A binder for this site on the DUF7668 domain-containing protein from Rhodospirillales faced a problem of mixed chemistry. The target's strands and adjoining loops interspersed acidic and basic side chains with nonpolar ones, so a partner had to cover the hydrophobic patches while satisfying the charges between them. All structures and effects on binding described here were computed, and none was measured.

The target sequence was: MAKATRFSLSDGERQAIADLVGVLARGAFEDLVRDGRAGRLSAAELKRVIAQYGRRLTELPGSAFDLADCYRLEDKPEKLAIDLPLWTVEDGRSDLTLSLTLQRMGSEIALRIDDLHVL

The starting design, a 92-residue minibinder, was: QNTVEEIQAEKAKKYIKKMKKHNKAEVVSVFKNEEYRLRDLGLDKFGDIYKKLAEKVAKKEVSPEDEGKEFAKYVSRLIQQEFEKEGIKVNQ

Folding the sequences together gives this model.
């Protein structure tokens, strides 16, 4: 049975995630595709999911990370799975969930969207 | 600290709670993306579960009138069944 450990995100990791959410909130989806952070998702898919949800995304408040669900496998300690609720103008905290993979690479990090859905 | 099985059971439970908000195409997409993420993490056992879920939901005939509560019940039961085959109980 594989073991997983829940971890708190570093300030740098939180900033990278907040920056990515900022790009989503501005609707600059092509930038995420261009730099590889959109993963397997296209700009059209990201736009469609957000438009169908029907609320306007905002930047993350600092407290958003208290609600993040983060874990890593003991045999792959550099790769984190993160599920994070997004915030909207209309409702504040939403049930629209951003799923991310974050890879620690020394002092660098690589961040990729795995999915965006109601969770 | 949780085991991988406990984490995945918790996540499956969240999906069950939210299935009413999803149509068929969205459910298939969510499950396929979960498969890909889990395989990337090295969790092929759970990747296999979500692959089977995506395949079965994709084959389910659903009229537009039936994509509500009854479809959600079908998907919820399917999640419970596929996890139970691996000895993992997923309760609402």
């Amino acid at each position: 049975m594989a073991k997983a450990t829940r971890f708190s995100l570093s300030d740098g990791e939180r900033q990278a995630i907040a920056d990515l959410v900022g790009v989503l909130a501005r609707g600059a989806f092509e930038d995420l595709v261009r730099d590889g952070r959109a993963g397997r998702l296209s700009a059209a898919e990201l736009k469609r999911v957000i438009a169908q949800y029907g609320r306007r995304l905002t930047e993350l408040p600092g407290s958003a990370f208290d609600l993040a669900d983060c874990y890593r496998l003991e045999d792959k300690p550099e790769k984190l799975a993160i599920d994070l609720p997004l915030w909207t103008v209309e409702d504040g905290r939403s049930d629209l969930t951003l799923s991310l993979t974050l890879q620690r690479m020394g002092s660098e990090i690589a961040l990729r969207i795995d999915d965006l859905h109601v969770l | 600290q949780n085991t991988v099985e406990e984490i995945q059971a918790e996540k499956a439970k969240k999906y069950i709670k939210k299935m009413k908000k999803h149509n068929k195409a969205e459910v298939v997409s969510v499950f396929k993306n979960e498969e890909y993420r889990l395989r990337d993490l090295g969790l092929d056992k759970f990747g296999d579960i979500y692959k089977k879920l995506a395949e079965k939901v994709a084959k389910k005939e659903v009229s537009p009138e039936d994509e509500g509560k009854e479809f959600a019940k079908y998907v919820s039961r399917l999640i419970q069944q596929e996890f139970e085959k691996e000895g993992i109980k997923v309760n609402q």

The binder met the target mainly through its first two helices and nearby loops. Each step introduced one or more substitutions into the reference, the best design up to that point, and was compared with it. Below, residues belong to the binder unless attributed to the target.

Step 1 combined Q8→K + R37→F. In the first helix, Q8 had hydrogen-bonded to target Y71. In the second, R37 had lain against target A81, formed salt bridges with target D83 and D114, and hydrogen-bonded to the backbone of target I82 and L100. The pair was predicted to diminish binding greatly and was discarded. The variant could not be placed reliably on the target. Phenylalanine cannot reproduce arginine's polar network, a plausible cause, although the substitutions were not separated.

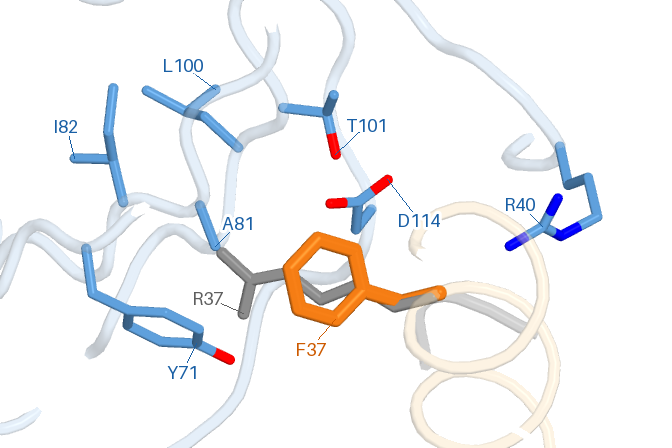
R37→F, laid onto the earlier design's pose near target I82, L100 and D114, with the old side chain gray, the new one orange and target residues blue. Throughout, dashed lines are the polar contacts of just the one model drawn; only those that persist from model to model count as bonds in the text.

Step 2 made N2→E in the N-terminal loop, where asparagine had only grazed target A4. This was predicted to boost binding, and the variant became the reference. E2 formed a salt bridge with target R6 and a backbone-to-backbone hydrogen bond with target A4. Pairing with the arginine probably secured this end of the binder.

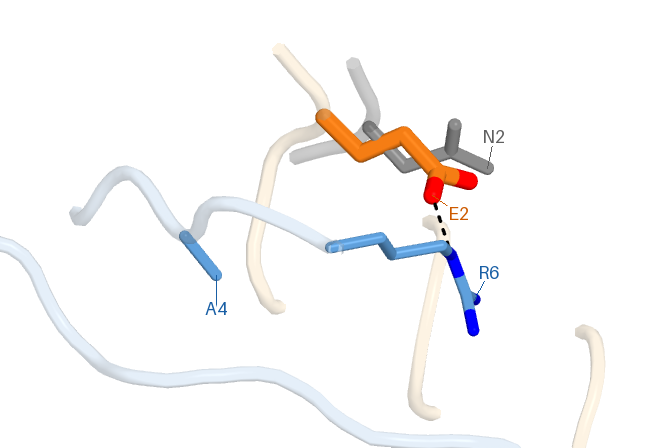
N2→E beside target A4 and R6.

In step 3, L41→I altered a second-helix residue lightly touching target Y71, L73, K76, K79 and A81. The variant was expected to be a much weaker binder and was dropped. I41 made a backbone hydrogen bond to target K76, while the D40 bond to target K79 and the K18 salt bridge to target D95 disappeared. Leucine's shape may have mattered, since isoleucine branches closer to the backbone and suits helices less well.

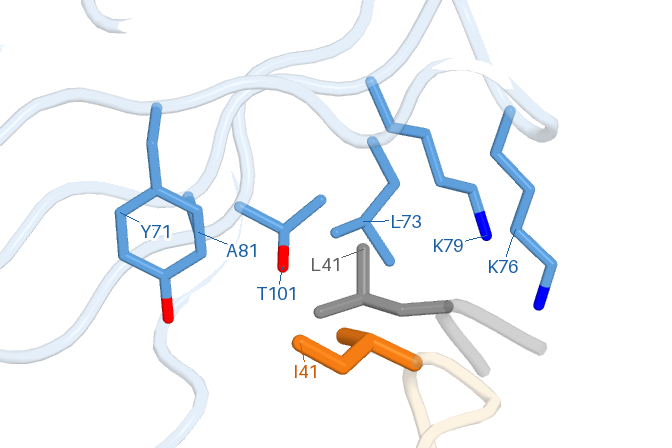
L41→I among target Y71, L73, K76, K79 and A81.

Step 4 paired E2→R + K11→I, replacing the salt-bridge partners of target R6 and D83, respectively. The result was predicted to bind far worse and was rejected. R2 merely brushed target A4, and I11, in the first helix, scarcely reached target Y71. Both ion pairs were gone and a positive charge now lay near target R6, so either substitution could have been responsible.

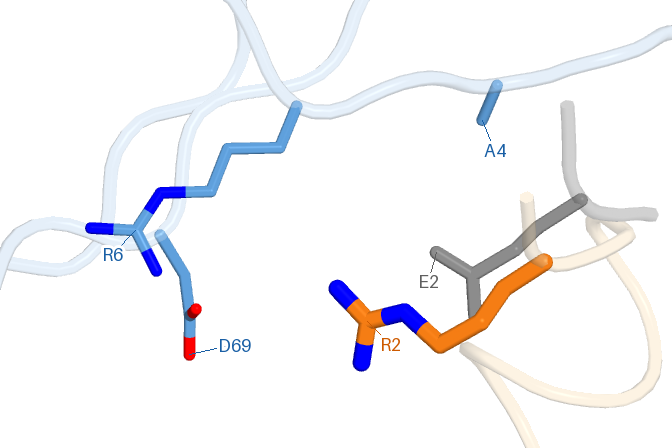
E2→R near target A4, R6 and D69.

D40→G, in step 5, removed a second-helix side chain that had formed a salt bridge with target R112, at a position whose backbone bonded to target K79. It was predicted to be deleterious and was not kept. The backbone bond survived, so the likely costs were the missing carboxylate and glycine's tendency to loosen a helix.

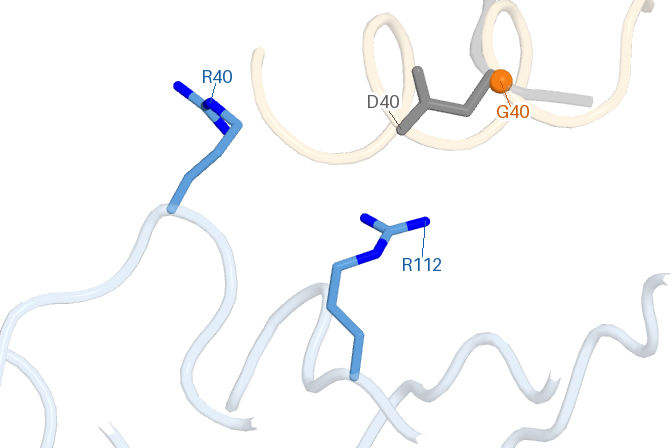
D40→G near target R40 and R112.

Step 6 introduced Y36→N where the second helix rested against target R40. The substitution was predicted to be neutral, and the reference stood. Asparagine maintained the contact, suggesting that an aromatic ring was unnecessary. Nearby, L41 settled against target K79, while D40 approached the similarly charged target D114.

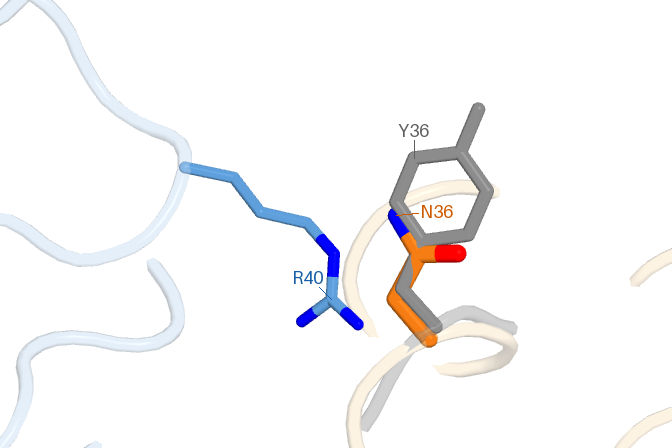
Y36→N beside target R40.

Step 7 tested E26→Y at a second-helix position in marginal contact with target Q52. Binding was predicted to be essentially unchanged, and the variant was not adopted. Y26 lay against target H117 and V118 and hydrogen-bonded to the latter's backbone. However, H22 lost its own bond to that backbone, and K18 and K21 lost their salt bridges to target D95, so gains and losses may have cancelled.

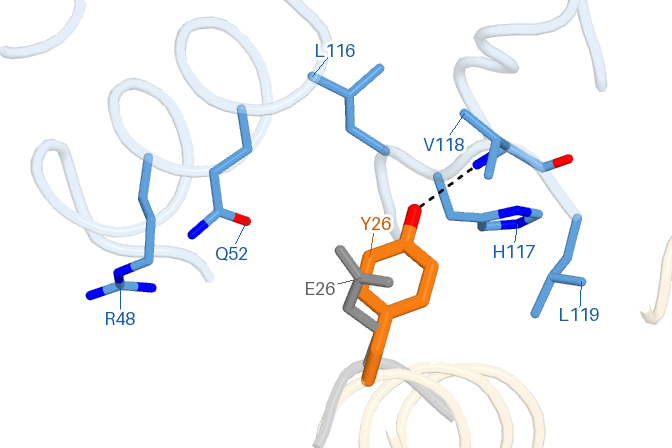
E26→Y near target Q52, H117, V118 and L119.

In step 8, L43→W enlarged a loop residue that had leaned on target L73. This was predicted to diminish binding, so leucine stayed. Tryptophan reached both target Y71 and L73, but Q8 lost its hydrogen bond to target Y71 and R37 its contact with target A81. The bulky ring may have disturbed the neighboring fit.

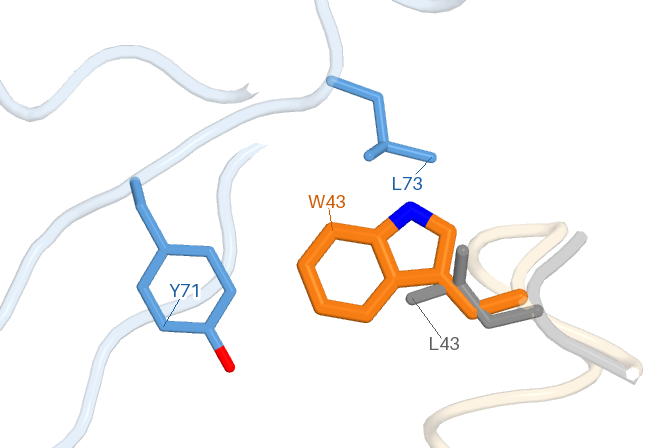
L43→W beside target Y71 and L73.

Step 9 reversed a charge with E26→K, again at the glutamate that skimmed target Q52. The variant was expected to be neither a stronger nor a weaker binder and was set aside. K26 found no lasting partner, yet the surrounding contacts shifted as they had with tyrosine, implying that those shifts did not require the ring.

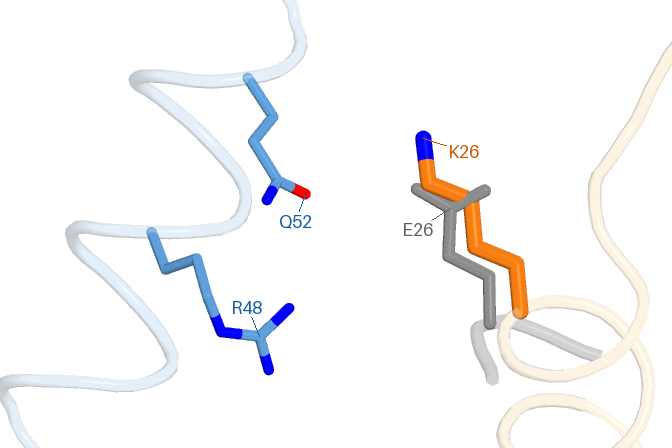
E26→K near target R48 and Q52.

Step 10 made R37→Q, replacing the arginine that linked target D83 and D114 with the backbone of target I82 and L100. The design was predicted to bind worse and was discarded. Glutamine retained contact only with target D114, including a hydrogen bond. Being shorter and uncharged, it apparently could not span the site as arginine had.

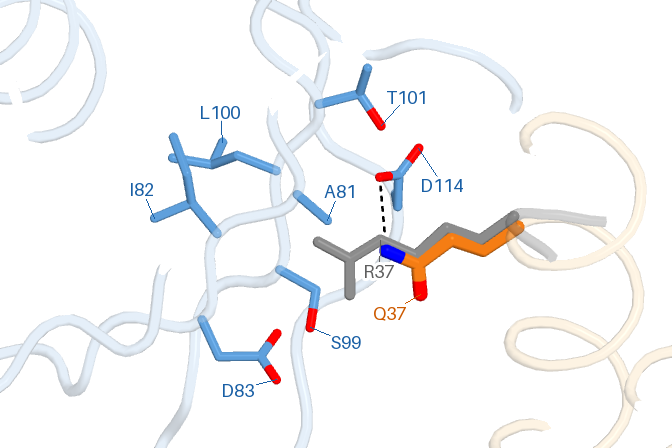
R37→Q among target I82, D83, L100 and D114.

Y36→S, in step 11, revisited the tyrosine lying against target R40. It was predicted to be deleterious and was rejected. Serine hardly reached the arginine. Since asparagine had been tolerated, the position seemed to need enough length to maintain that contact.

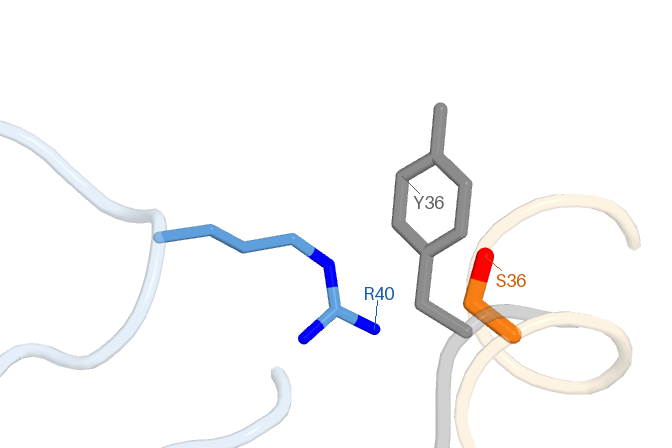
Y36→S beside target R40.

Step 12 placed a charge, through L41→E, at the leucine loosely surrounded by target Y71, L73, K76, K79 and A81. This was predicted to diminish binding sharply, and leucine was retained. Despite the nearby lysines, E41 formed no salt bridge, only the backbone bond to target K76 also seen with isoleucine. Together, the variants suggested that both leucine's shape and its nonpolar character mattered, more than its light contacts implied.

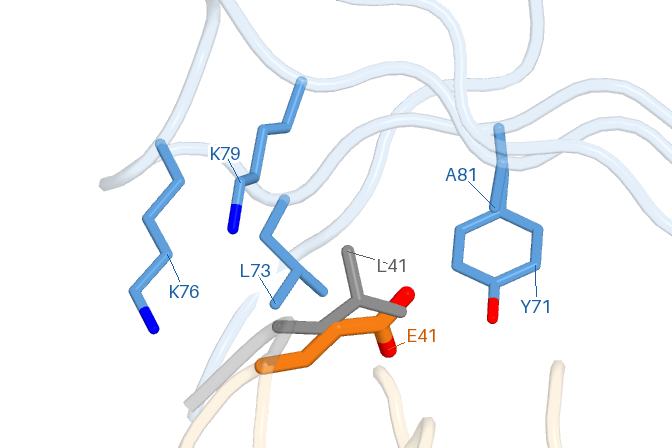
L41→E among target Y71, L73, K76, K79 and A81.

Step 13 joined K21→F + Y36→N. K21, in the first helix, had formed a salt bridge with target D95, and Y36 had contacted target R40. The combination was expected to be a stronger binder, and both substitutions entered the reference. N36 kept its contact, whereas F21 only grazed target V118. Because Y36→N alone had been neutral, the difference pointed to F21, at least alongside N36, but the contacts did not explain it.

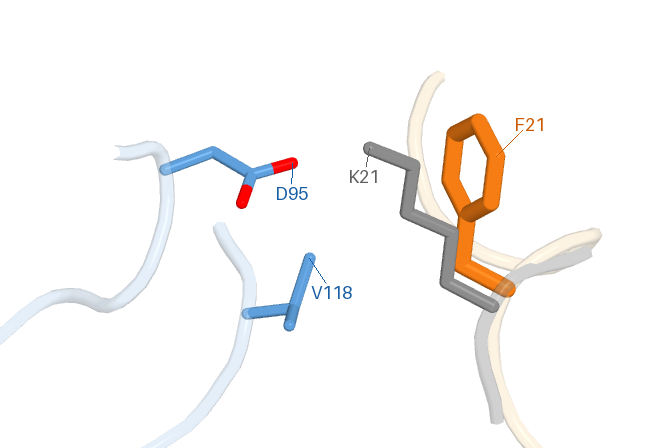
K21→F near target D95 and V118.

Step 14 applied E26→Y to this new reference, in which the glutamate still only skirted target Q52. The variant was predicted to bind worse and was dropped. Y26 again met target H117 and took over the bond from H22 to the backbone of target V118. This exchange had been neutral earlier, so its effect appeared to depend on the surrounding sequence.

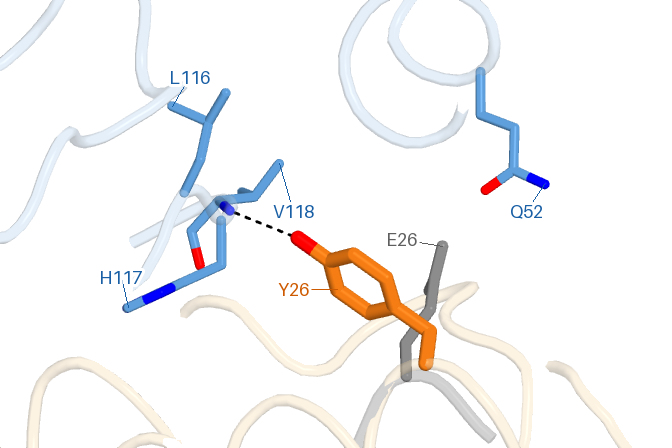
E26→Y near target Q52, H117 and V118.

Step 15 shortened two amides with Q1→N + Q8→N. The terminal Q1 had touched target K3 and hydrogen-bonded to target E74, while Q8 had bonded to target Y71. The pair was predicted to be neutral and was not carried forward. N1 retained only faint contact with target A4 and E74, and N8 had no consistent partner, suggesting that these hydrogen bonds contributed little.

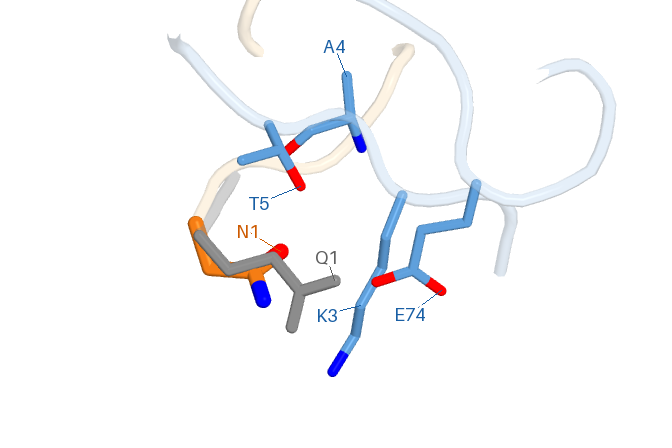
Q1→N near target K3, A4 and E74.

In step 16, K11→R + K18→L changed two first-helix lysines. K11 had paired with target D83, and K18 had paired with target D95 while lying along target V118 and L119. The result was expected to be a far weaker binder and was rejected. R11 preserved its salt bridge, but L18 contacted only target L119. Suspicion therefore fell on position 18, although this step did not isolate it, and the bridge to target D95 had vanished in neutral variants too.

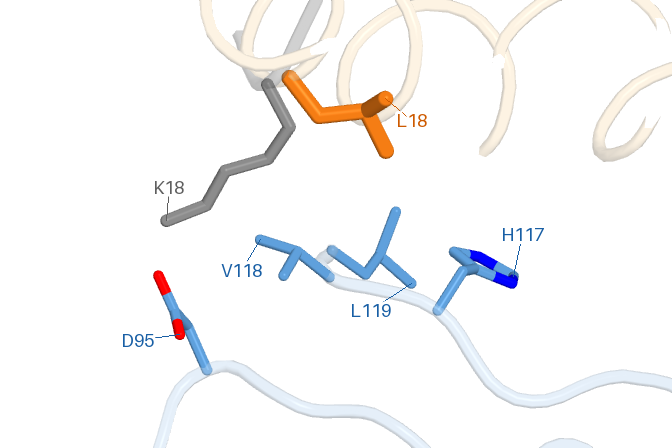
K18→L near target D95, V118 and L119.

Step 17 made H22→F in the loop between the helices, where histidine had rested on target V118 and hydrogen-bonded to its backbone. The substitution was predicted to be beneficial and was incorporated into the reference. F22 gave up the bond but covered both target H117 and V118, and K14 gained contact with target L119. Broader nonpolar contact probably outweighed the lost polar one.

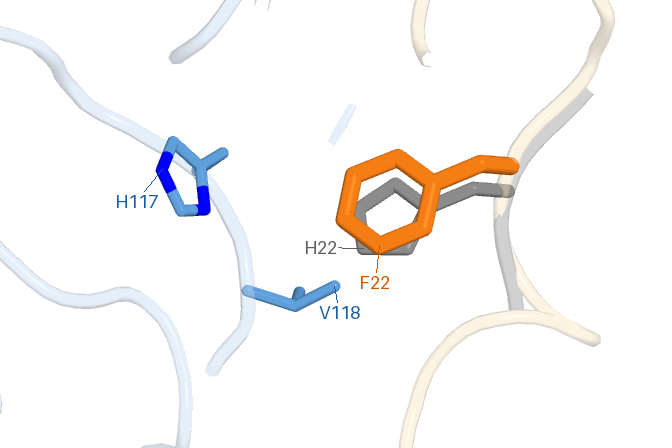
H22→F beside target H117 and V118.

F22→E, in step 18, replaced the ring covering target H117 and V118 with a carboxylate. It was predicted to diminish binding, so phenylalanine remained. E22 made no persistent contact, and K14, Y15 and K18 lost interactions with target L119, H117 and D95, respectively. The ring had probably helped hold this region against the target's C-terminus.

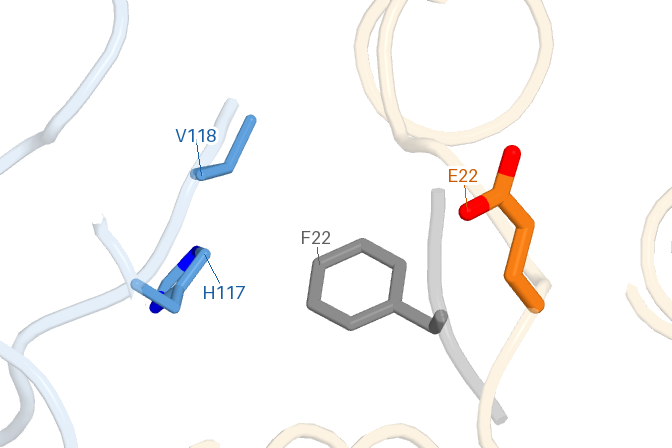
F22→E near target H117 and V118.

Step 19 examined K11→R alone, at the lysine paired with target D83. Binding was predicted to be about the same, and the reference was unchanged. Arginine kept the salt bridge, so either cation appeared adequate. This further implicated K18→L in step 16, although the reference had since acquired F22.

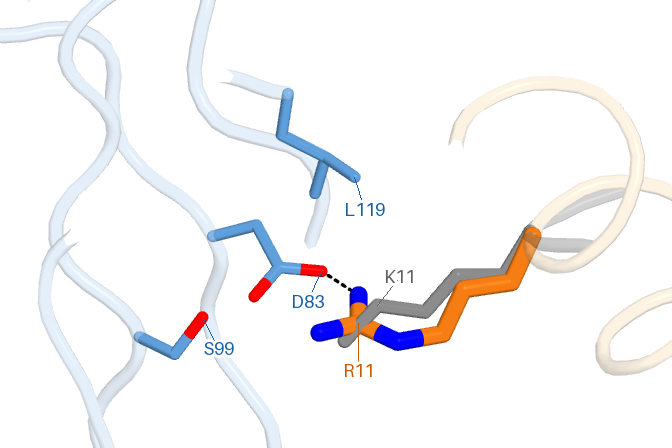
K11→R near target D83, S99 and L119.

The best design overall came from step 17 and carried N2→E + K21→F + H22→F + Y36→N. It had a confidently modelled interface and was predicted to bind far better than the starting design.

Its sequence was: QETVEEIQAEKAKKYIKKMKFFNKAEVVSVFKNEENRLRDLGLDKFGDIYKKLAEKVAKKEVSPEDEGKEFAKYVSRLIQQEFEKEGIKVNQ

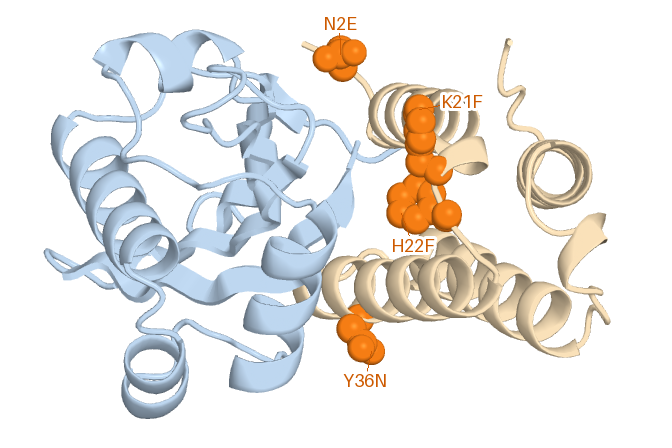
The final complex, with the target pale blue, the binder pale orange and the side chains that differ from the start as orange spheres.

The predictions favored a binder that matched the target's charges individually: R37 for target D83, D114 and the adjacent backbone, D40 for target R112, and E2 for target R6. Lysine or arginine at position 11 suited target D83, and the less direct evidence supported K18 beside target D95 and L119. Nonpolar contact was best supplied by F22 over target H117 and V118 and by leucines 41 and 43 near target L73 and K79. F21 was favored alongside N36 for unclear reasons, and position 36 accepted tyrosine or asparagine against target R40, whereas positions 1, 8 and 26 appeared to contribute little. The predictions argued against removing the charges at 37 and 40, placing glutamate at 22 or 41, and using isoleucine at 41 or serine at 36. They also discouraged tryptophan at 43 and tyrosine at 26, whose added contacts came with losses elsewhere.